The starting design was a 117-residue nanobody modelled against a c-type cytochrome from Pseudomonadota, with both chains numbered sequentially.

Target: MRFALGAAVLIVVSGRLLASDADGQAALELGKDVFTSLAEPRCSVCHTLADAGAAGKVGPSLDEQQPTEDDVKLSIMEGGGVMPPYAGILTPEQIDAVAKYVSSVAGKTQ

Starting nanobody: QVQLVESGGGLVQPGGSLRLSCAASRSTISDSIVGWYRQAPGKERESVASHFSPYLSNYADSVKGRFTISRDNAKNTVYLQMNSLKPEDTAVYYCTTLDLELPELSWGQGTQVTVSS

The two are predicted to dock like this:
Amino acid sequence: MRFALGAAVLIVVSGRLLASDADGQAALELGKDVFTSLAEPRCSVCHTLADAGAAGKVGPSLDEQQPTEDDVKLSIMEGGGVMPPYAGILTPEQIDAVAKYVSSVAGKTQ
Amino acid sequence: QVQLVESGGGLVQPGGSLRLSCAASRSTISDSIVGWYRQAPGKERESVASHFSPYLSNYADSVKGRFTISRDNAKNTVYLQMNSLKPEDTAVYYCTTLDLELPELSWGQGTQVTVSS
Repeated sequence: MRFALGAAVLIVVSGRLLASDADGQAALELGKDVFTSLAEPRCSVCHTLADAGAAGKVGPSLDEQQPTEDDVKLSIMEGGGVMPPYAGILTPEQIDAVAKYVSSVAGKTQ
Repeated sequence: QVQLVESGGGLVQPGGSLRLSCAASRSTISDSIVGWYRQAPGKERESVASHFSPYLSNYADSVKGRFTISRDNAKNTVYLQMNSLKPEDTAVYYCTTLDLELPELSWGQGTQVTVSS
């Protein structure tokens, strides 16, 4: 008869913070990966975003614009000018991730 | 460095049609994003149409259903078919290309389109 104390079960508050940080971090990591690698063409080829090491000048600097998450999502879905629409090319999860990433890091100095 | 020369502009009555051509030289455009921009007097230059692949083109809302971008890679040429022209389409039209290896827009000199009675 052996019961582990409820210590492993009682990380509810810490678990919520840890899970929230891990989920948020995974989304930011996916978003950065979309920005630099998974999108075709890559966002980094055309946009400036210092967190991603991106210095593209074809499109607007995202560090200067500091778009909202919703603005980024709409722009990615619809495209504009030489920016292709990515709806149906990237998955909804990828679009959500890169929108969250860009809006969270744009204009943020280290 | 690609060189772009537009032609086919001119004066046309409302409801008329024009076909713009953009001959590219010094580099192939087969792997480039190509497009048309326009600038009306006193306005900022705006995107009109872009061709990303044989399966993907995008258009400004003001020209959807009236304008068609196309390319002929064998002739290294970009086209803009403009139908149902309106006075609001009056502008200088510029051909553009974007080579993703050297990510910079290249521009032609422009061709004037005037839609007037």

All structures were computed, and every verdict on binding came from a predicted interface rather than a measurement.

Binder I33 (CDR1) rested on target V82. In CDR2, F52 lay along target V82–P85, L56 and N58 met target P85, and S50 and N58 hydrogen-bonded to the target backbone at G81 and E78, respectively. In CDR3, L98 and L105 covered target V58 and V82, L100 met target P41, and P103 met target V45. Mutations below always refer to the binder.

Consider S57→T, which was predicted to worsen binding greatly. This CDR2 serine made no lasting target contact, yet with threonine the complex could not be modelled reliably. No lost contact explained the result.

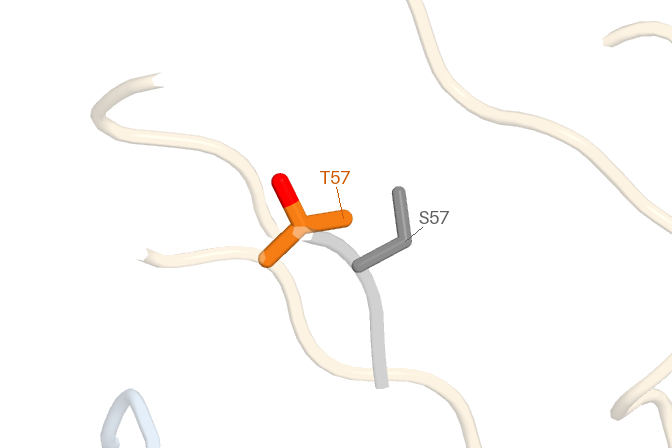
S57→T, with the old side chain gray and the new one orange; target residues, blue in the close-ups, are too distant to appear here. Here and below, any dashes link polar atoms that lie close in one sampled model; the text counts only contacts that most of the models share.

The E104→L/L105→M variant looked like a better binder than the parent sequence in the prediction. E104 had grazed target V58, whereas leucine made no persistent contact. M105 kept target V82 but left V58, which binder P103 now reached. Removing a charge near a nonpolar patch may have helped, although neither mutation was isolated. Both were carried forward.

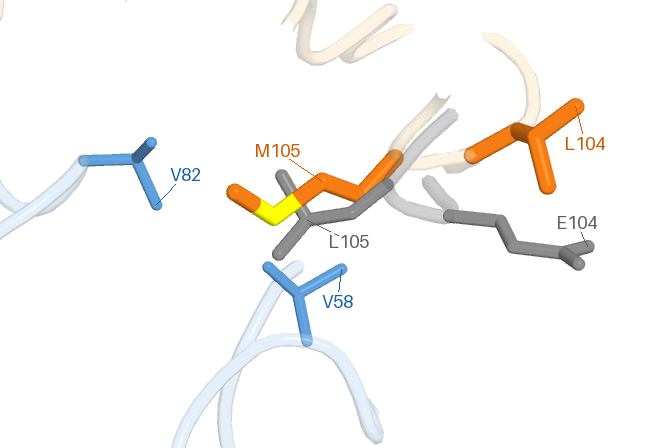
E104→L/L105→M beside target V58 and V82.

Carrying F52→Y/L56→I/P103→Q, the nanobody was expected to bind more weakly than the parent sequence. Y52 added hydrogen bonds to the target backbone at G81 and M83, and I56 extended to target I89. Q103 bonded to the backbone of target V45 but lost V58. Extra hydrogen bonds need not repay the cost of displacing water, which may have mattered here.

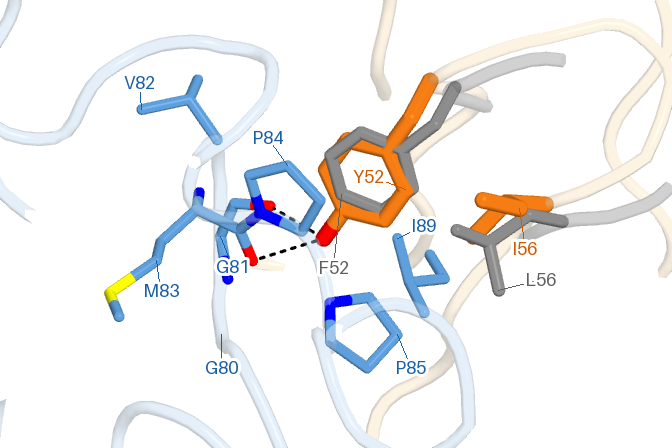
F52→Y and L56→I beside target G80–P85 and I89.

S50→N/L98→D was predicted to worsen binding greatly, and yielded no trustworthy complex. S50 had bonded to target G81, and L98 had covered target V58 and V82. A carboxylate between valines is a plausible liability, but the bulkier asparagine could also have contributed.

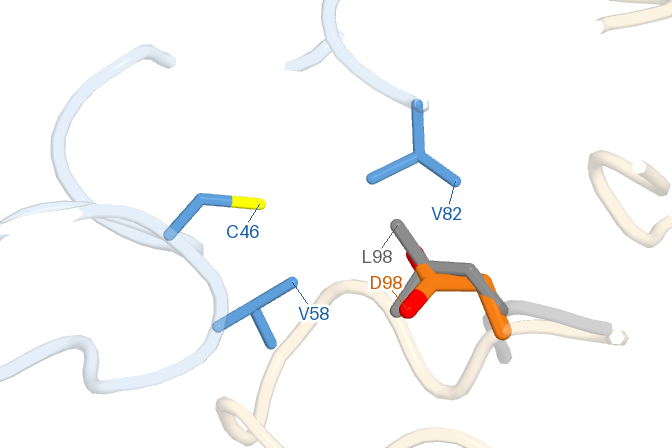
L98→D overlaid on the parent's pose, near target C46, V58 and V82.

The modelled L98→M/L100→F variant looked far worse than the parent sequence. M98 kept target V58 and V82 and added C46, F100 stayed on target P41, and binder P103 lost target V58. Both replacements were hydrophobic, suggesting that shape mattered as well as polarity.

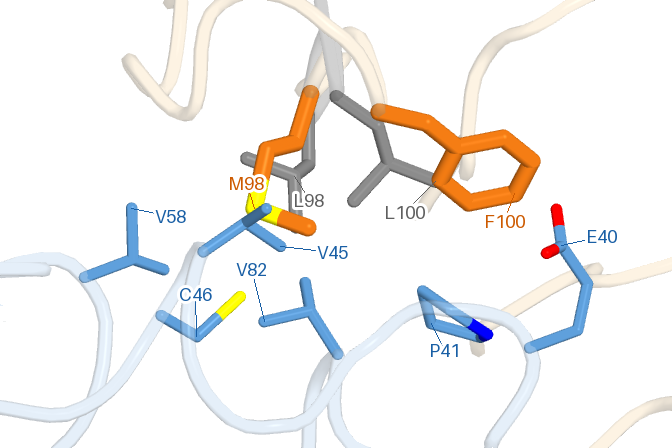
L98→M/L100→F with target E40, P41, V45, C46, V58 and V82.

With F52→Y/M105→L, predicted binding was about that of the parent sequence. Y52 retained its contacts along target V82–P85 and again bonded to the G81 and M83 backbone, while L105 exchanged target V82 for V58. The added hydroxyl brought no net benefit in this pairing.

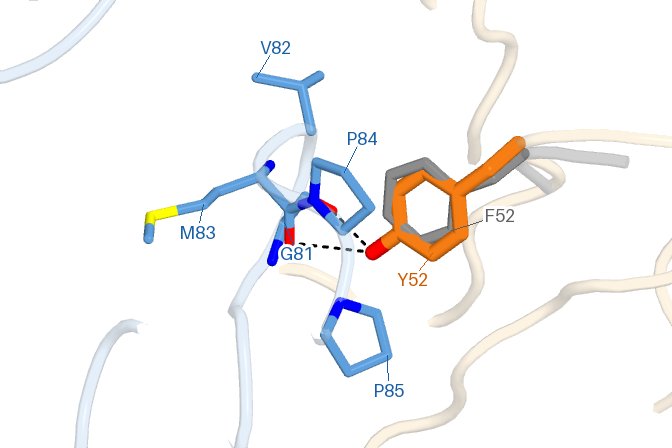
F52→Y against target G81–P85.

Consider F52→Y/L56→R/M105→L, which left predicted binding essentially unchanged. Y52 behaved as before, and L105 only brushed target V82. Where L56 had met target P85, arginine bonded to the backbone of E40 and P85 and lay against P84 and I89. As the sole difference from the preceding variant, it showed that greater reach need not bring a gain.

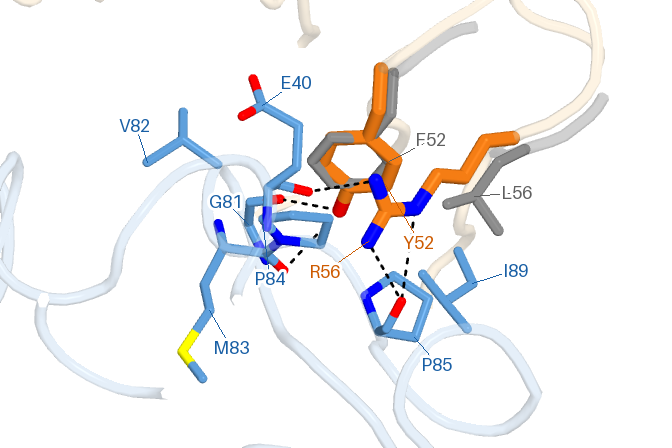
F52→Y and L56→R with target E40, G81–P85 and I89.

The L100→W variant looked like a much weaker binder than the parent sequence in the model. Tryptophan spread from target P41 onto E40 and V45, but binder M105 lost target V82. The large ring may have displaced CDR3, consistent with the poor result of the variant containing F100.

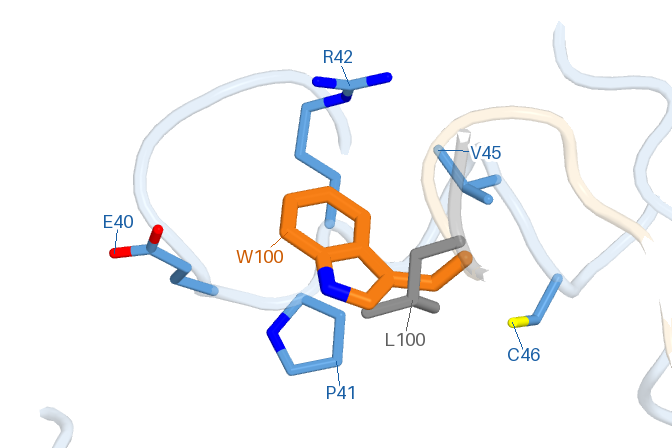
L100→W beside target E40, P41, R42, V45 and C46.

Carrying S32→F/N58→K/P103→G, the nanobody was predicted to bind much like the parent sequence. Position 32 in CDR1 stayed clear of the target, and K58 kept the backbone bond to target E78 but lost P85. G103 only skimmed target V45 and V58, while binder M105 gained V58, possibly compensating.

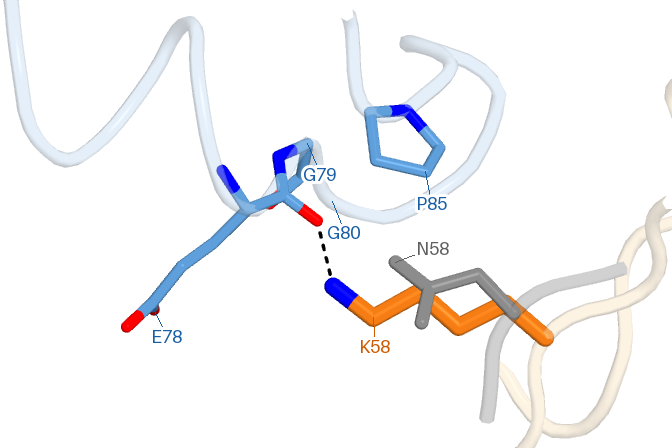
N58→K near target E78–G80 and P85.

S50→D/L56→I sharply worsened predicted binding, and no dependable pose emerged. I56 had appeared earlier without loss of the pose, so suspicion fell on D50. Replacing the hydroxyl that bonded to target G81 with a carboxylate could have placed a charge against backbone carbonyls.

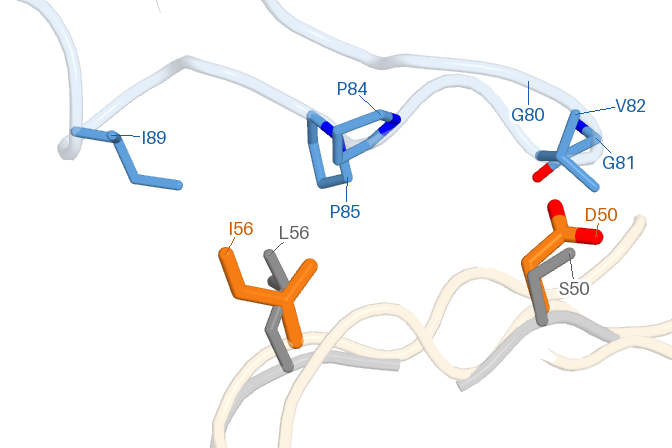
S50→D/L56→I overlaid on the parent's pose, near target G80–V82, P84, P85 and I89.

The L98→V variant looked better than the parent sequence in the prediction. Valine kept target V58 and V82, and binder M105 took over the V58 contact from P103. The shorter side chain may have let CDR3 settle more snugly around the target valines. This mutation was carried forward.

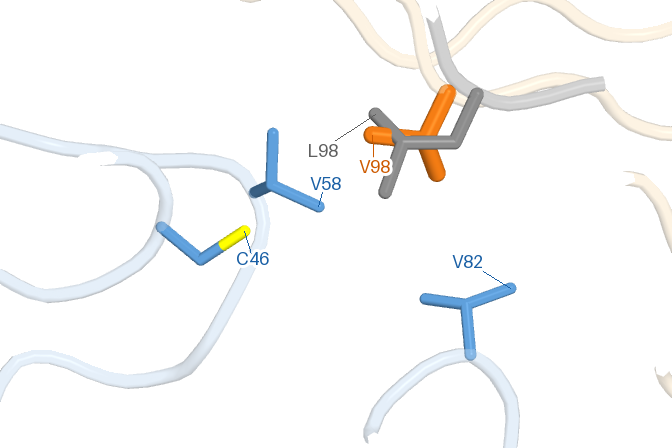
L98→V beside target C46, V58 and V82.

With L56→R/L100→I, the nanobody was expected to bind more weakly than the new parent sequence. R56 again bridged the target backbone at E40 and P85. L100 by now met both target P41 and V45, but isoleucine retained only P41. Because arginine had been neutral earlier, the altered branching at position 100 was the likelier cause.

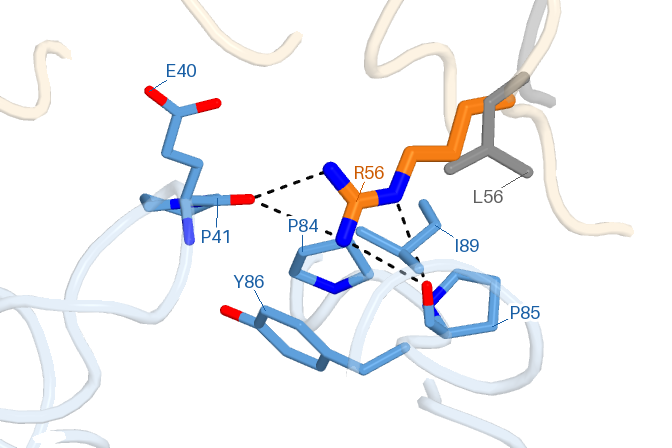
L56→R with target E40, P41, P84–Y86 and I89.

Consider P103→G/M105→L, which made little difference to predicted binding. Glycine gave up proline's firm contact with target V45, and L105 kept target V58 but not V82. This end of CDR3 appeared fairly tolerant.

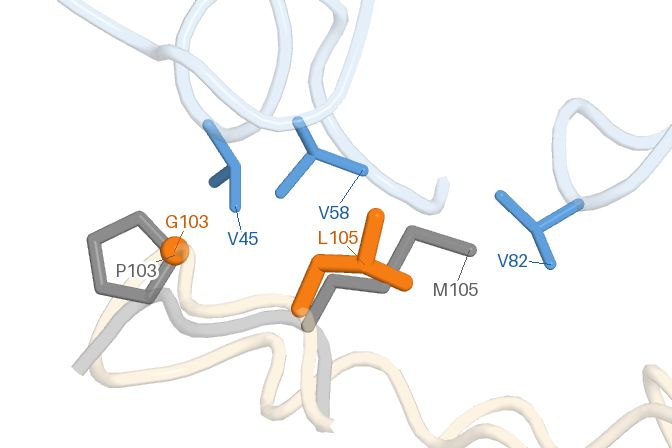
P103→G/M105→L near target V45, V58 and V82.

The modelled Y55→H/L56→R/S57→T variant looked like a better binder than the parent sequence. Position 55 remained away from the target, and T57 grazed target P85. R56 bonded to the target backbone at E40 and P85 and lay along P84–Y86 and I89.

The surroundings also shifted: binder F52 left target V82, M83 and P85 for E40 and P41, framework Y37 reached target V82, and N58 now bonded to the target backbone at G81 and M83. Since T57 alone had been very unfavorable and R56 had not helped before, the gain may have depended on CDR2 rearranging as a unit. All three mutations were carried forward.

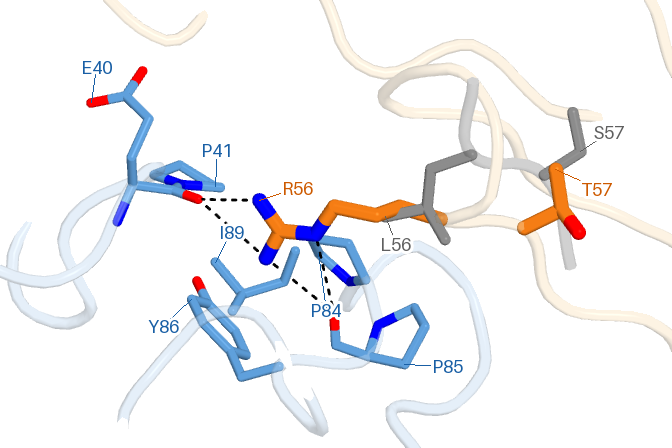
L56→R and S57→T with target E40, P41, P84–Y86 and I89.

Carrying F52→A/N58→K, the nanobody was predicted to bind far more weakly than the parent sequence. Alanine kept target P84 but lost E40 and P41. Lysine surrendered the bonds to target G81 and M83 and merely brushed E78 and G79. Binder Y37 gained a bond to the target V82 backbone, evidently too little to compensate. K58 had been tolerated earlier, but before N58 took on these partners.

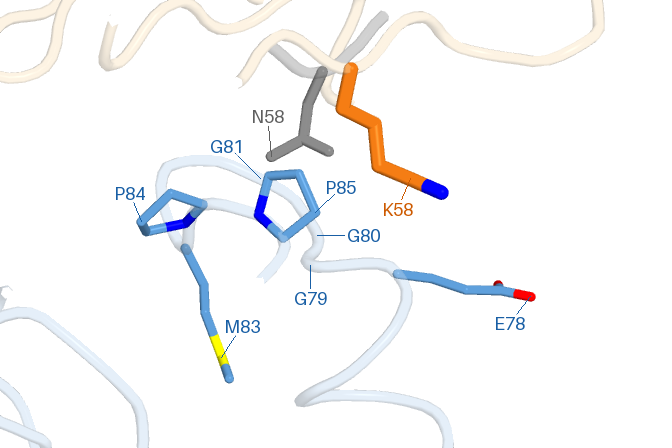
N58→K near target E78–G81 and M83–P85.

S50→D/T57→S was predicted to worsen binding greatly. D50 pressed against target G81 and V82 without serine's hydrogen bond, while position 57 still grazed target P85. Binder F52 slid back to its former site, and I33 lost target V82. Either mutation could have undone the rearrangement, although every variant that replaced S50 had fared badly.

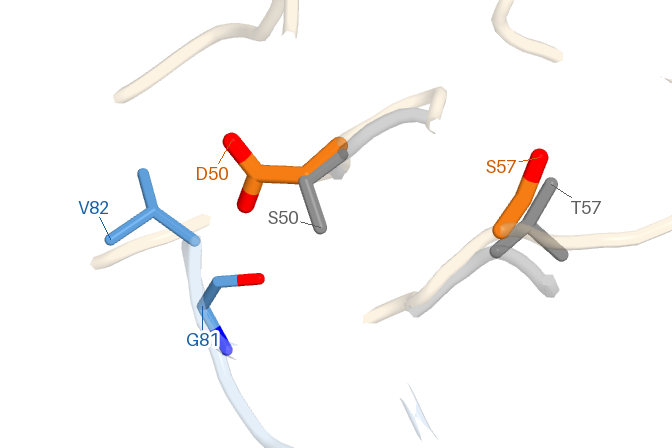
S50→D/T57→S with target G81 and V82.

The R56→W/V98→I variant looked far worse than the parent sequence in the prediction, with no reliable bound arrangement. Tryptophan probably could not reproduce arginine's bridge between target E40 and P85, and isoleucine may have fitted less well against target V58 and V82. Their effects could not be separated.

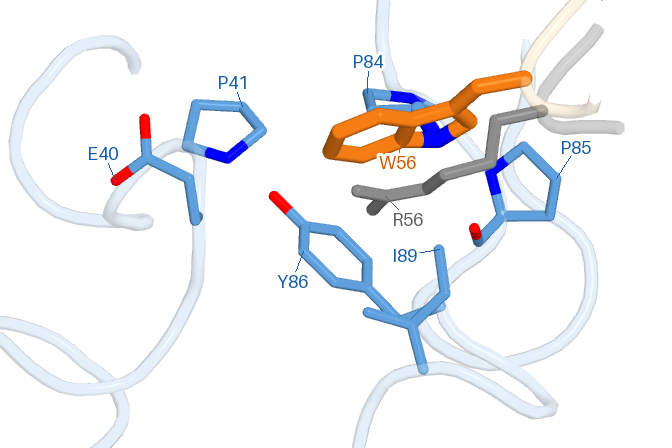
R56→W near target E40, P41, P84–Y86 and I89.

The best design overall carried Y55→H/L56→R/S57→T/L98→V/E104→L/L105→M. Its interface was modelled with confidence, and its predicted binding was far better than that of the starting design.

Final nanobody: QVQLVESGGGLVQPGGSLRLSCAASRSTISDSIVGWYRQAPGKERESVASHFSPHRTNYADSVKGRFTISRDNAKNTVYLQMNSLKPEDTAVYYCTTVDLELPLMSWGQGTQVTVSS

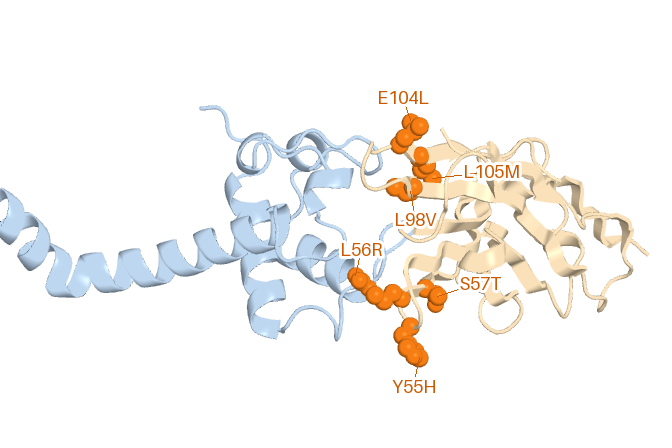
The final complex, with the target pale blue, the binder pale orange and side chains that differ from the start as orange spheres.

The predictions favored closely fitted nonpolar side chains over target V58 and V82. Compact valine at binder position 98 had the clearest support, with M105 alongside it and I33 and Y37 also on target V82. Leucine at binder position 100 suited target P41 and V45, whereas positions 103 and 105 were more permissive.

The target's loops were best met by hydrogen bonds to their backbone: from small, neutral S50 to G81, from N58 to G81 and M83, and from long, flexible R56 to E40 and P85. Binder R56 was favored only together with H55 and T57, with the aromatic F52 lying against target E40, P41 and P84.

The predictions argued most directly against tryptophan at binder position 100 and against introducing T57 alone. Combined mutations also cautioned against aspartate or asparagine at 50, charge or extra bulk at 98, other replacements of L100, and removing the ring at 52 or the arginine at 56. Additional contacts were not enough by themselves, and fit with the neighboring residues appeared to matter more.